# Designing a minibinder for a putative tRNA methyltransferase

The target is a eukaryotic putative tRNA (cytidine(32)/guanosine(34)-2'-O)-methyltransferase.

Target sequence: MVKDKRDIYYRKAKEEGWRARSAYKLLQVDEEFDIFTGVTRAVDLCAAPGSWSQVLQRKLYYPAQERIKNGASDAEPIIVAVDLQEMAPLEGVIEIQGDITSTKTSDEIINYFHGEKANLVVCDGAPDVTGMHDIDEYIQQQLILAALNITTHVLQEGGTFVAKIFRGRNVSLLFSQLSVFFEEVYCTKPISSRSSSIESFVVCKNFRLPTNYQPTMIQPLIKQSDQLEGHNRLVVPFLASGDLSGFDE

Starting binder sequence: MREINVGGYTLVFKEVDELTFKEIILLAFALGIILIKERRENGESPDADEILQEIFDLQKEAGIKLTKKQKEKIKFLFEKAFKFLLRI

All structures here are modeled, and every effect on binding is a prediction rather than a measurement.

## Strand 2 and the contact helices

Round 1: What does Val12→His/Arg40→Tyr do to the starting binder?

Result: Predicted binding is weaker. Val12 packed against target Ala240 and shared a backbone hydrogen bond with it, while Arg40 formed a salt bridge with target Asp99, which neutral tyrosine cannot do. The variant has no reliable placement, so the cause is uncertain. The start remains the best design so far, and only improvements are carried forward.

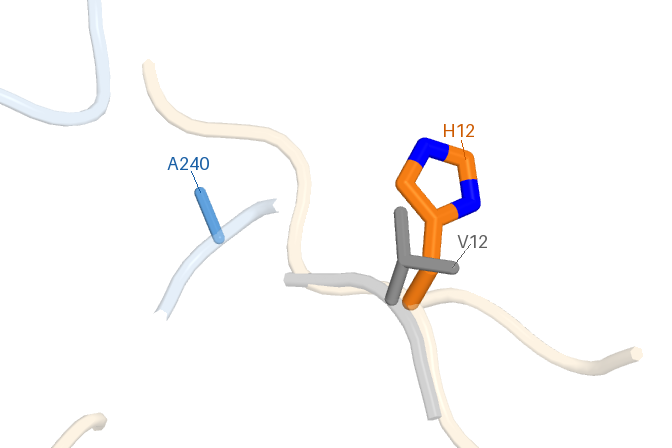
Val12→His near target Ala240, overlaid on the earlier pose, with the old side chain gray, the new one orange and the target blue. Here and below, any dashes link polar atoms that lie close in one sampled model; the description keeps to bonds found in a majority of the models.

Round 2: How does the binder fare with Lys22→Leu/Phe84→Thr?

Result: The pair is predicted to be beneficial and is kept. Leu22 gives up a salt bridge to target Asp134 but still rests against it. Thr84 retains target Val129, losing phenylalanine's contacts with Ala126 and Pro127. These losses do not explain the gain, which may reflect an accompanying shift in pose.

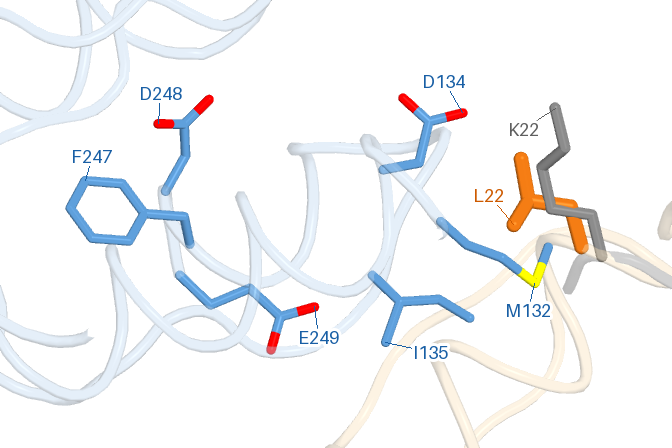
Lys22→Leu beside target Asp134, Ile135 and Phe247.

Round 3: What follows from Ile33→Asn/Glu41→Gln in helix 1?

Result: Predicted binding is far weaker than for the best design so far, and the pose becomes uncertain. Ile33 lay against target Tyr138 and Gln142, whereas Glu41 had no consistent partner. Polar asparagine plausibly suits that packing site poorly, though neither mutation is tested alone.

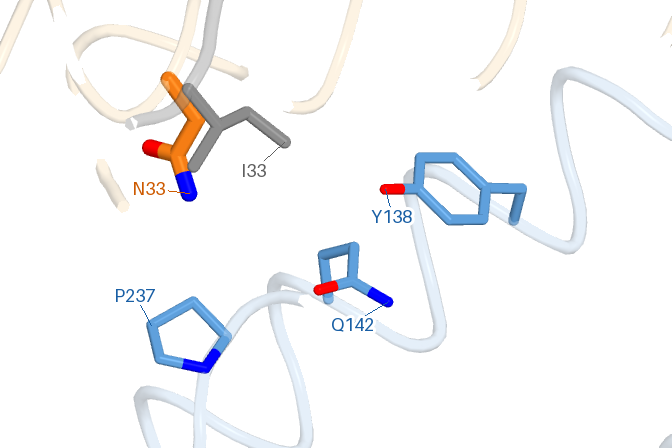
Ile33→Asn with target Tyr138, Gln142 and Pro237.

Round 4: What is the effect of Lys37→Trp/Lys80→Ser?

Result: The combination is predicted to be deleterious. Position 37 only grazes the target with either residue. Ser80, perhaps too short, lacks lysine's hydrogen bond to the backbone of target Thr130. The binder also moves: its Thr84 trades target Val129 for Ile139, and its Arg87 loses a hydrogen bond to target Cys46.

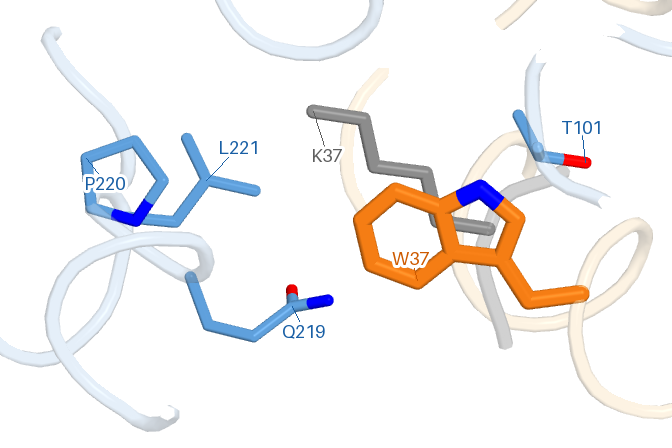
Lys37→Trp near target Thr101, Gln219 and Pro220.

## The binder's C-terminal tip

Round 5: What happens with Arg87→Phe/Ile88→Phe?

Result: Predicted binding is much weaker, with no dependable pose. Arg87 bonded to the backbone of target Cys46 and paired with Asp83, while Ile88 nestled against target Gln142 and Leu143. Phenylalanine cannot supply those polar interactions at 87 and may be too bulky at 88.

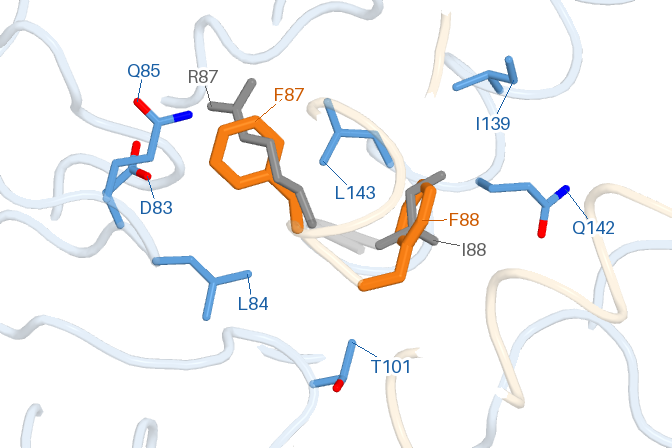
Arg87→Phe/Ile88→Phe among target Asp83, Gln142 and Leu143.

Round 6: How does Val12→Glu/Arg87→Tyr compare with the best design so far?

Result: Predicted binding is stronger, and both mutations are carried forward. In an adjusted pose, Tyr87 lies against target Cys46, Asp83 and Leu84 and hydrogen-bonds to Asp83 and Gln85. Glu12 loses valine's faint contact with target Ala240. A ring with a polar tip seems to more than replace the salt bridge, although Glu12 may contribute.

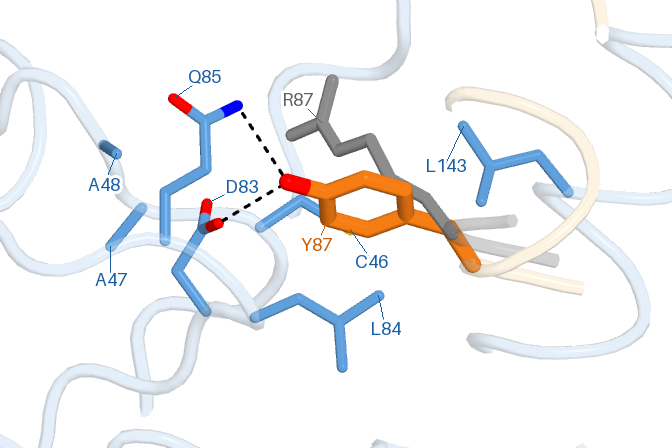
Arg87→Tyr with target Cys46, Asp83, Leu84 and Gln85.

## The scaffold and the helical face

Round 7: Does Arg2→Gly/Ala48→Ile alter predicted binding?

Result: The pair is predicted to be neutral and is not adopted. These positions, in the binder's strand 1 and helix 2, make no lasting contact with the target before or after.

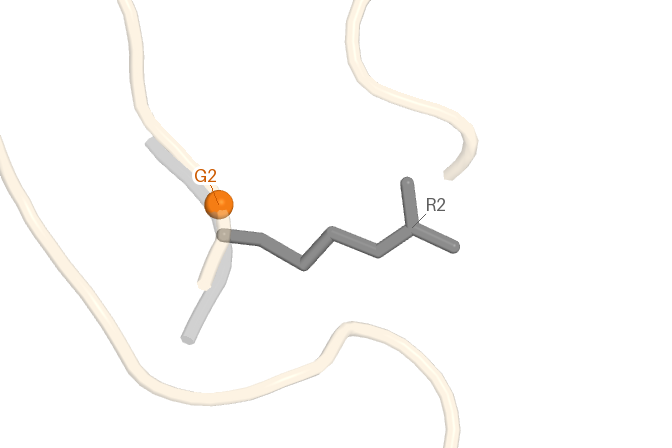
Arg2→Gly, with no target residue near enough to draw.

Round 8: What comes of Phe29→Ser/Glu41→Gln?

Result: The mutations are predicted to be strongly deleterious, and the binder cannot be placed reliably. Phe29 covered Ile135, Tyr138 and Ile139 on a target helix, a hydrophobic patch that small, polar serine would probably leave exposed. Glu41 only brushed target Ile218, but Gln41 also appears in round 3 and cannot be cleared.

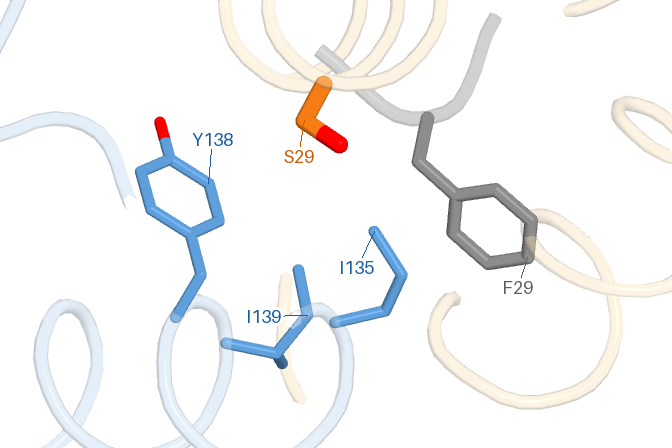
Phe29→Ser facing target Ile135, Tyr138 and Ile139.

Round 9: Where does Leu26→Arg/Leu27→Ile/Tyr87→Lys leave the design?

Result: Predicted binding is weaker. Arg26 meets target Asp248 instead of Ile135 and Tyr138, Lys87 only skims the tyrosine's site, and position 27 stays out of contact. As the pose changes, binder Leu22 gains target Ile135 and binder Glu23 loses target Leu244. Lost packing at 26, 87 or both is a likely cause.

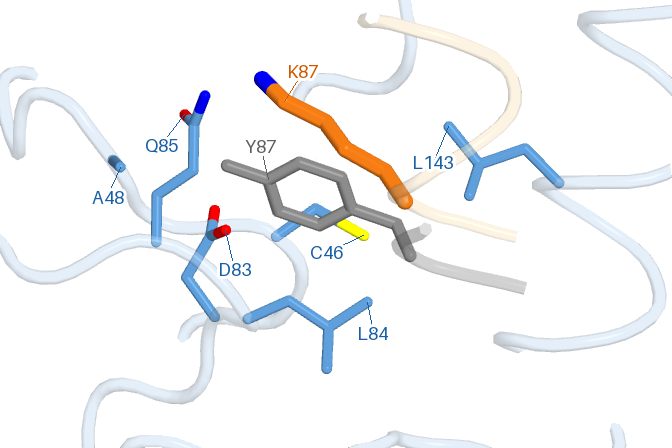
Tyr87→Lys near target Cys46, Asp83 and Gln85.

Round 10: How does the design respond to Arg40→Tyr/Lys80→Arg?

Result: Predicted binding is far weaker, and no trustworthy pose emerges. As in round 1, Tyr40 removes the charge that paired with target Asp99. Arg80 stays positive, but its broader tip may not reproduce lysine's packing and backbone hydrogen bond at target Thr130.

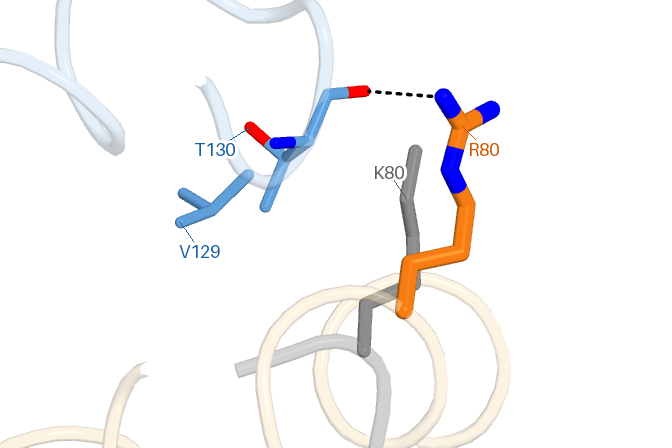
Lys80→Arg beside target Val129 and Thr130.

Round 11: What does Tyr9→Thr/Leu27→Trp bring?

Result: This pair is predicted to be deleterious. Thr9 loses tyrosine's light touch on target Ile218, and Trp27, like leucine before it, finds no steady partner. The binder repositions, but the contacts offer no clear explanation.

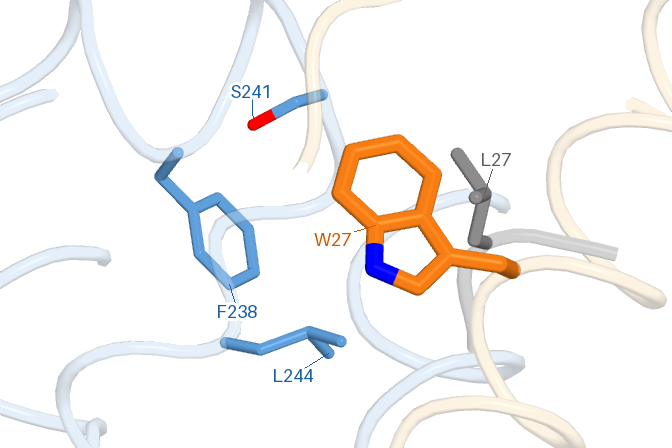
Leu27→Trp with target Phe238, Ser241 and Leu244.

## Helix 3 and its neighbors

Round 12: What about Phe13→Val/Ala30→Tyr/Ile88→Ser?

Result: Predicted binding is much weaker, leaving the pose unresolved. Ala30 just reached target Tyr138, so tyrosine may crowd that spot. Serine at 88 offers little nonpolar surface to target Gln142 and Leu143. Phe13 had no stable target contact.

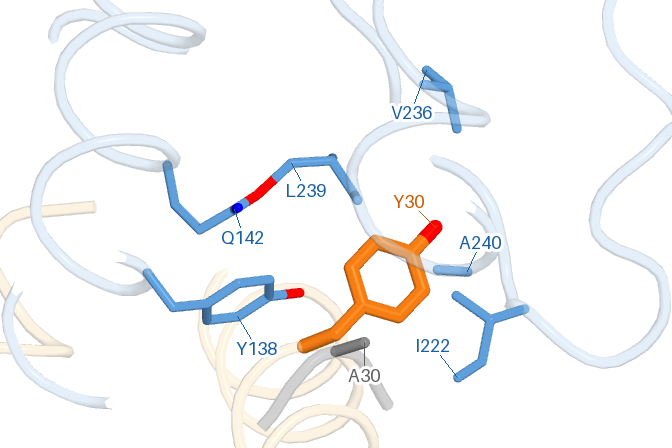
Ala30→Tyr near target Tyr138, Gln142 and Leu239.

Round 13: How does Phe13→Met/Glu41→Leu/Tyr87→Phe turn out?

Result: The set is predicted to be strongly deleterious. Phe87 preserves the packing against target Cys46, Asp83 and Leu84 but, lacking a hydroxyl, loses the hydrogen bonds to Asp83 and Gln85. This suggests the hydroxyl matters. However, Leu41 also drops a marginal contact with target Ile218, and Met13, though not in contact, could affect the fold.

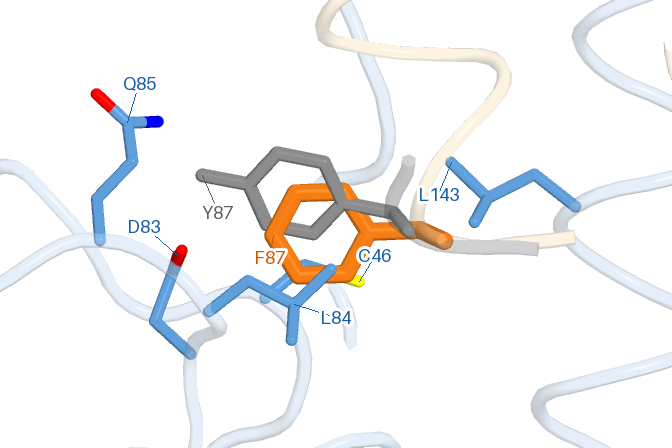
Tyr87→Phe with target Cys46, Asp83, Leu84 and Gln85.

Round 14: What is predicted for Glu12→Ile/Ile88→Tyr?

Result: Predicted binding is far weaker, without a credible placement. Glu12 had no regular partner, and that position earlier held valine, which resembles isoleucine. Suspicion therefore falls on Tyr88, whose ring may not fit beside target Gln142 and Leu143.

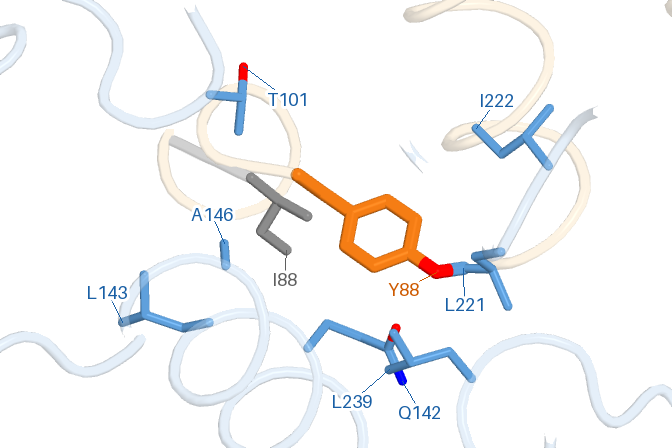
Ile88→Tyr among target Gln142, Leu143 and Ala146.

Round 15: What happens with Gly7→Ala/Arg40→Lys/Leu77→Tyr?

Result: The trio is predicted to be beneficial and joins the best design so far. Tyr77 keeps leucine's contacts with target Thr130 and Met132 and also reaches Ile135. Lys40 maintains the salt bridge to target Asp99, while Ala7 stays off the interface. The binder resettles, bringing its Thr84 against target Ile139. The added packing may explain the gain, though no mutation is isolated.

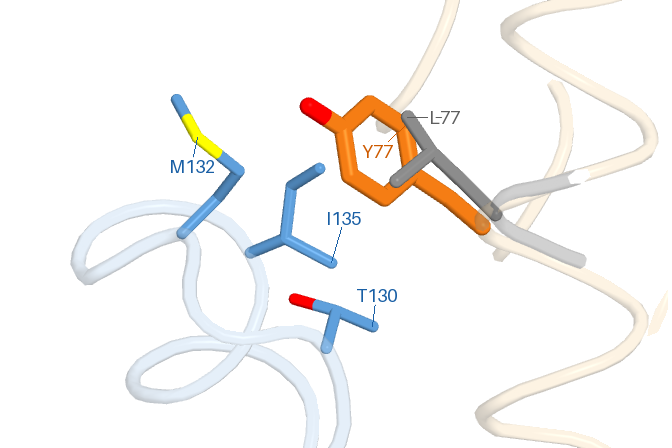
Leu77→Tyr beside target Thr130, Met132 and Ile135.

Round 16: How does the binder fare with Leu11→Gln/Tyr77→Thr/Ile88→His?

Result: Predicted binding is much weaker, and the modeled arrangement is unreliable. Thr77 is probably too short to span target Thr130, Met132 and Ile135, and His88 puts a polar ring where isoleucine met target Gln142 and Leu143. Leu11 had no persistent target contact to lose.

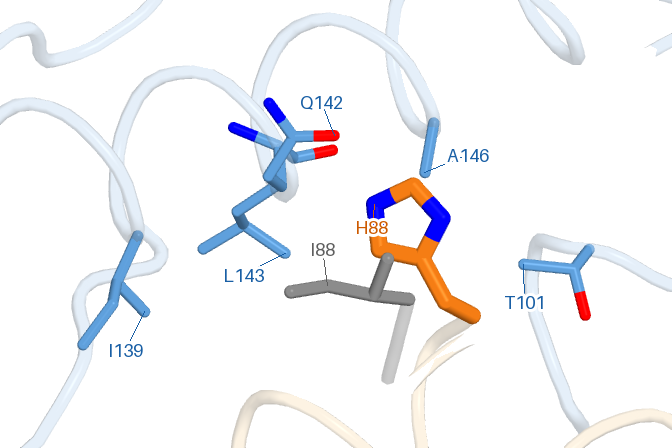
Ile88→His near target Ile139, Gln142 and Leu143.

Round 17: What is the effect of Phe21→Tyr/Tyr87→Gly?

Result: The pair is predicted to be highly deleterious, with no well-defined pose. Phe21 did not engage the target. Glycine at 87, the likelier cause, removes the side chain that met target Cys46, Asp83, Leu84 and Gln85, and may also loosen the end of the binder's helix.

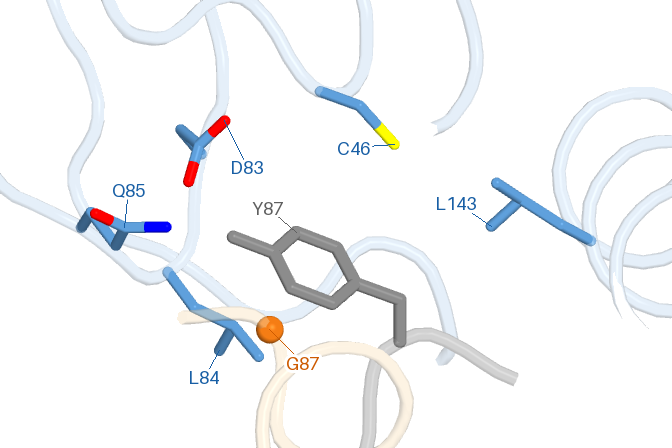
Tyr87→Gly overlaid on the earlier pose, with target Cys46, Asp83 and Gln85.

## The whole interface

The best design overall comes from round 15: MREINVAGYTLEFKEVDELTFLEIILLAFALGIILIKERKENGESPDADEILQEIFDLQKEAGIKLTKKQKEKIKFYFEKAFKTLLYI

It carries Gly7→Ala/Val12→Glu/Lys22→Leu/Arg40→Lys/Leu77→Tyr/Phe84→Thr/Arg87→Tyr. Its predicted binding is far stronger than the starting binder's, and its interface is modeled with confidence.

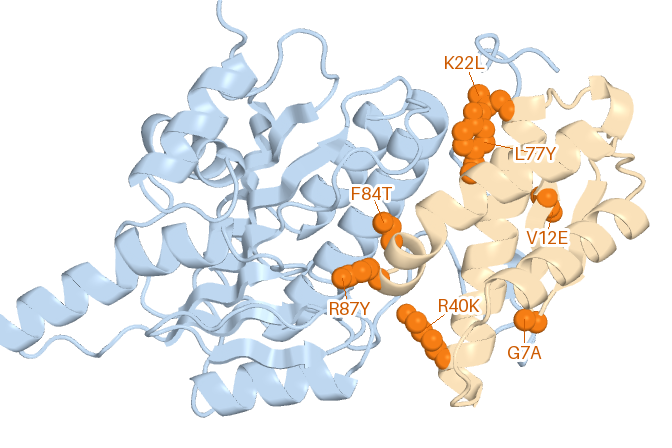
The final complex, with the target pale blue, the binder pale orange and side chains that differ from the start as orange spheres.

Because mutations come in groups, preferences at single positions are inferences. The predictions favor a hydrophobic binder face of Ile25, Leu26, Phe29, Ile33, Leu85 and Ile88 along the target helix running from Ile135 to Leu143. Beside it, binder Leu22 meets target Asp134, Leu244 and Phe247, and the compact Thr84 meets target Val129 and Ile139.

Around that face, they favor tyrosine at binder position 87, combining ring packing with hydrogen bonds to target Asp83 and Gln85, and tyrosine at 77, spanning target Thr130, Met132 and Ile135. They also favor a positive side chain at 40 for target Asp99 and lysine at 80 for the backbone of target Thr130.

The predictions argue against polar or charged replacements at binder positions 26, 29 and 33, a bulky residue at 30, tyrosine at 40, and rings or serine at 88. They also favor leaving Glu41 alone: it makes little contact, but every variant that changes it has far weaker predicted binding.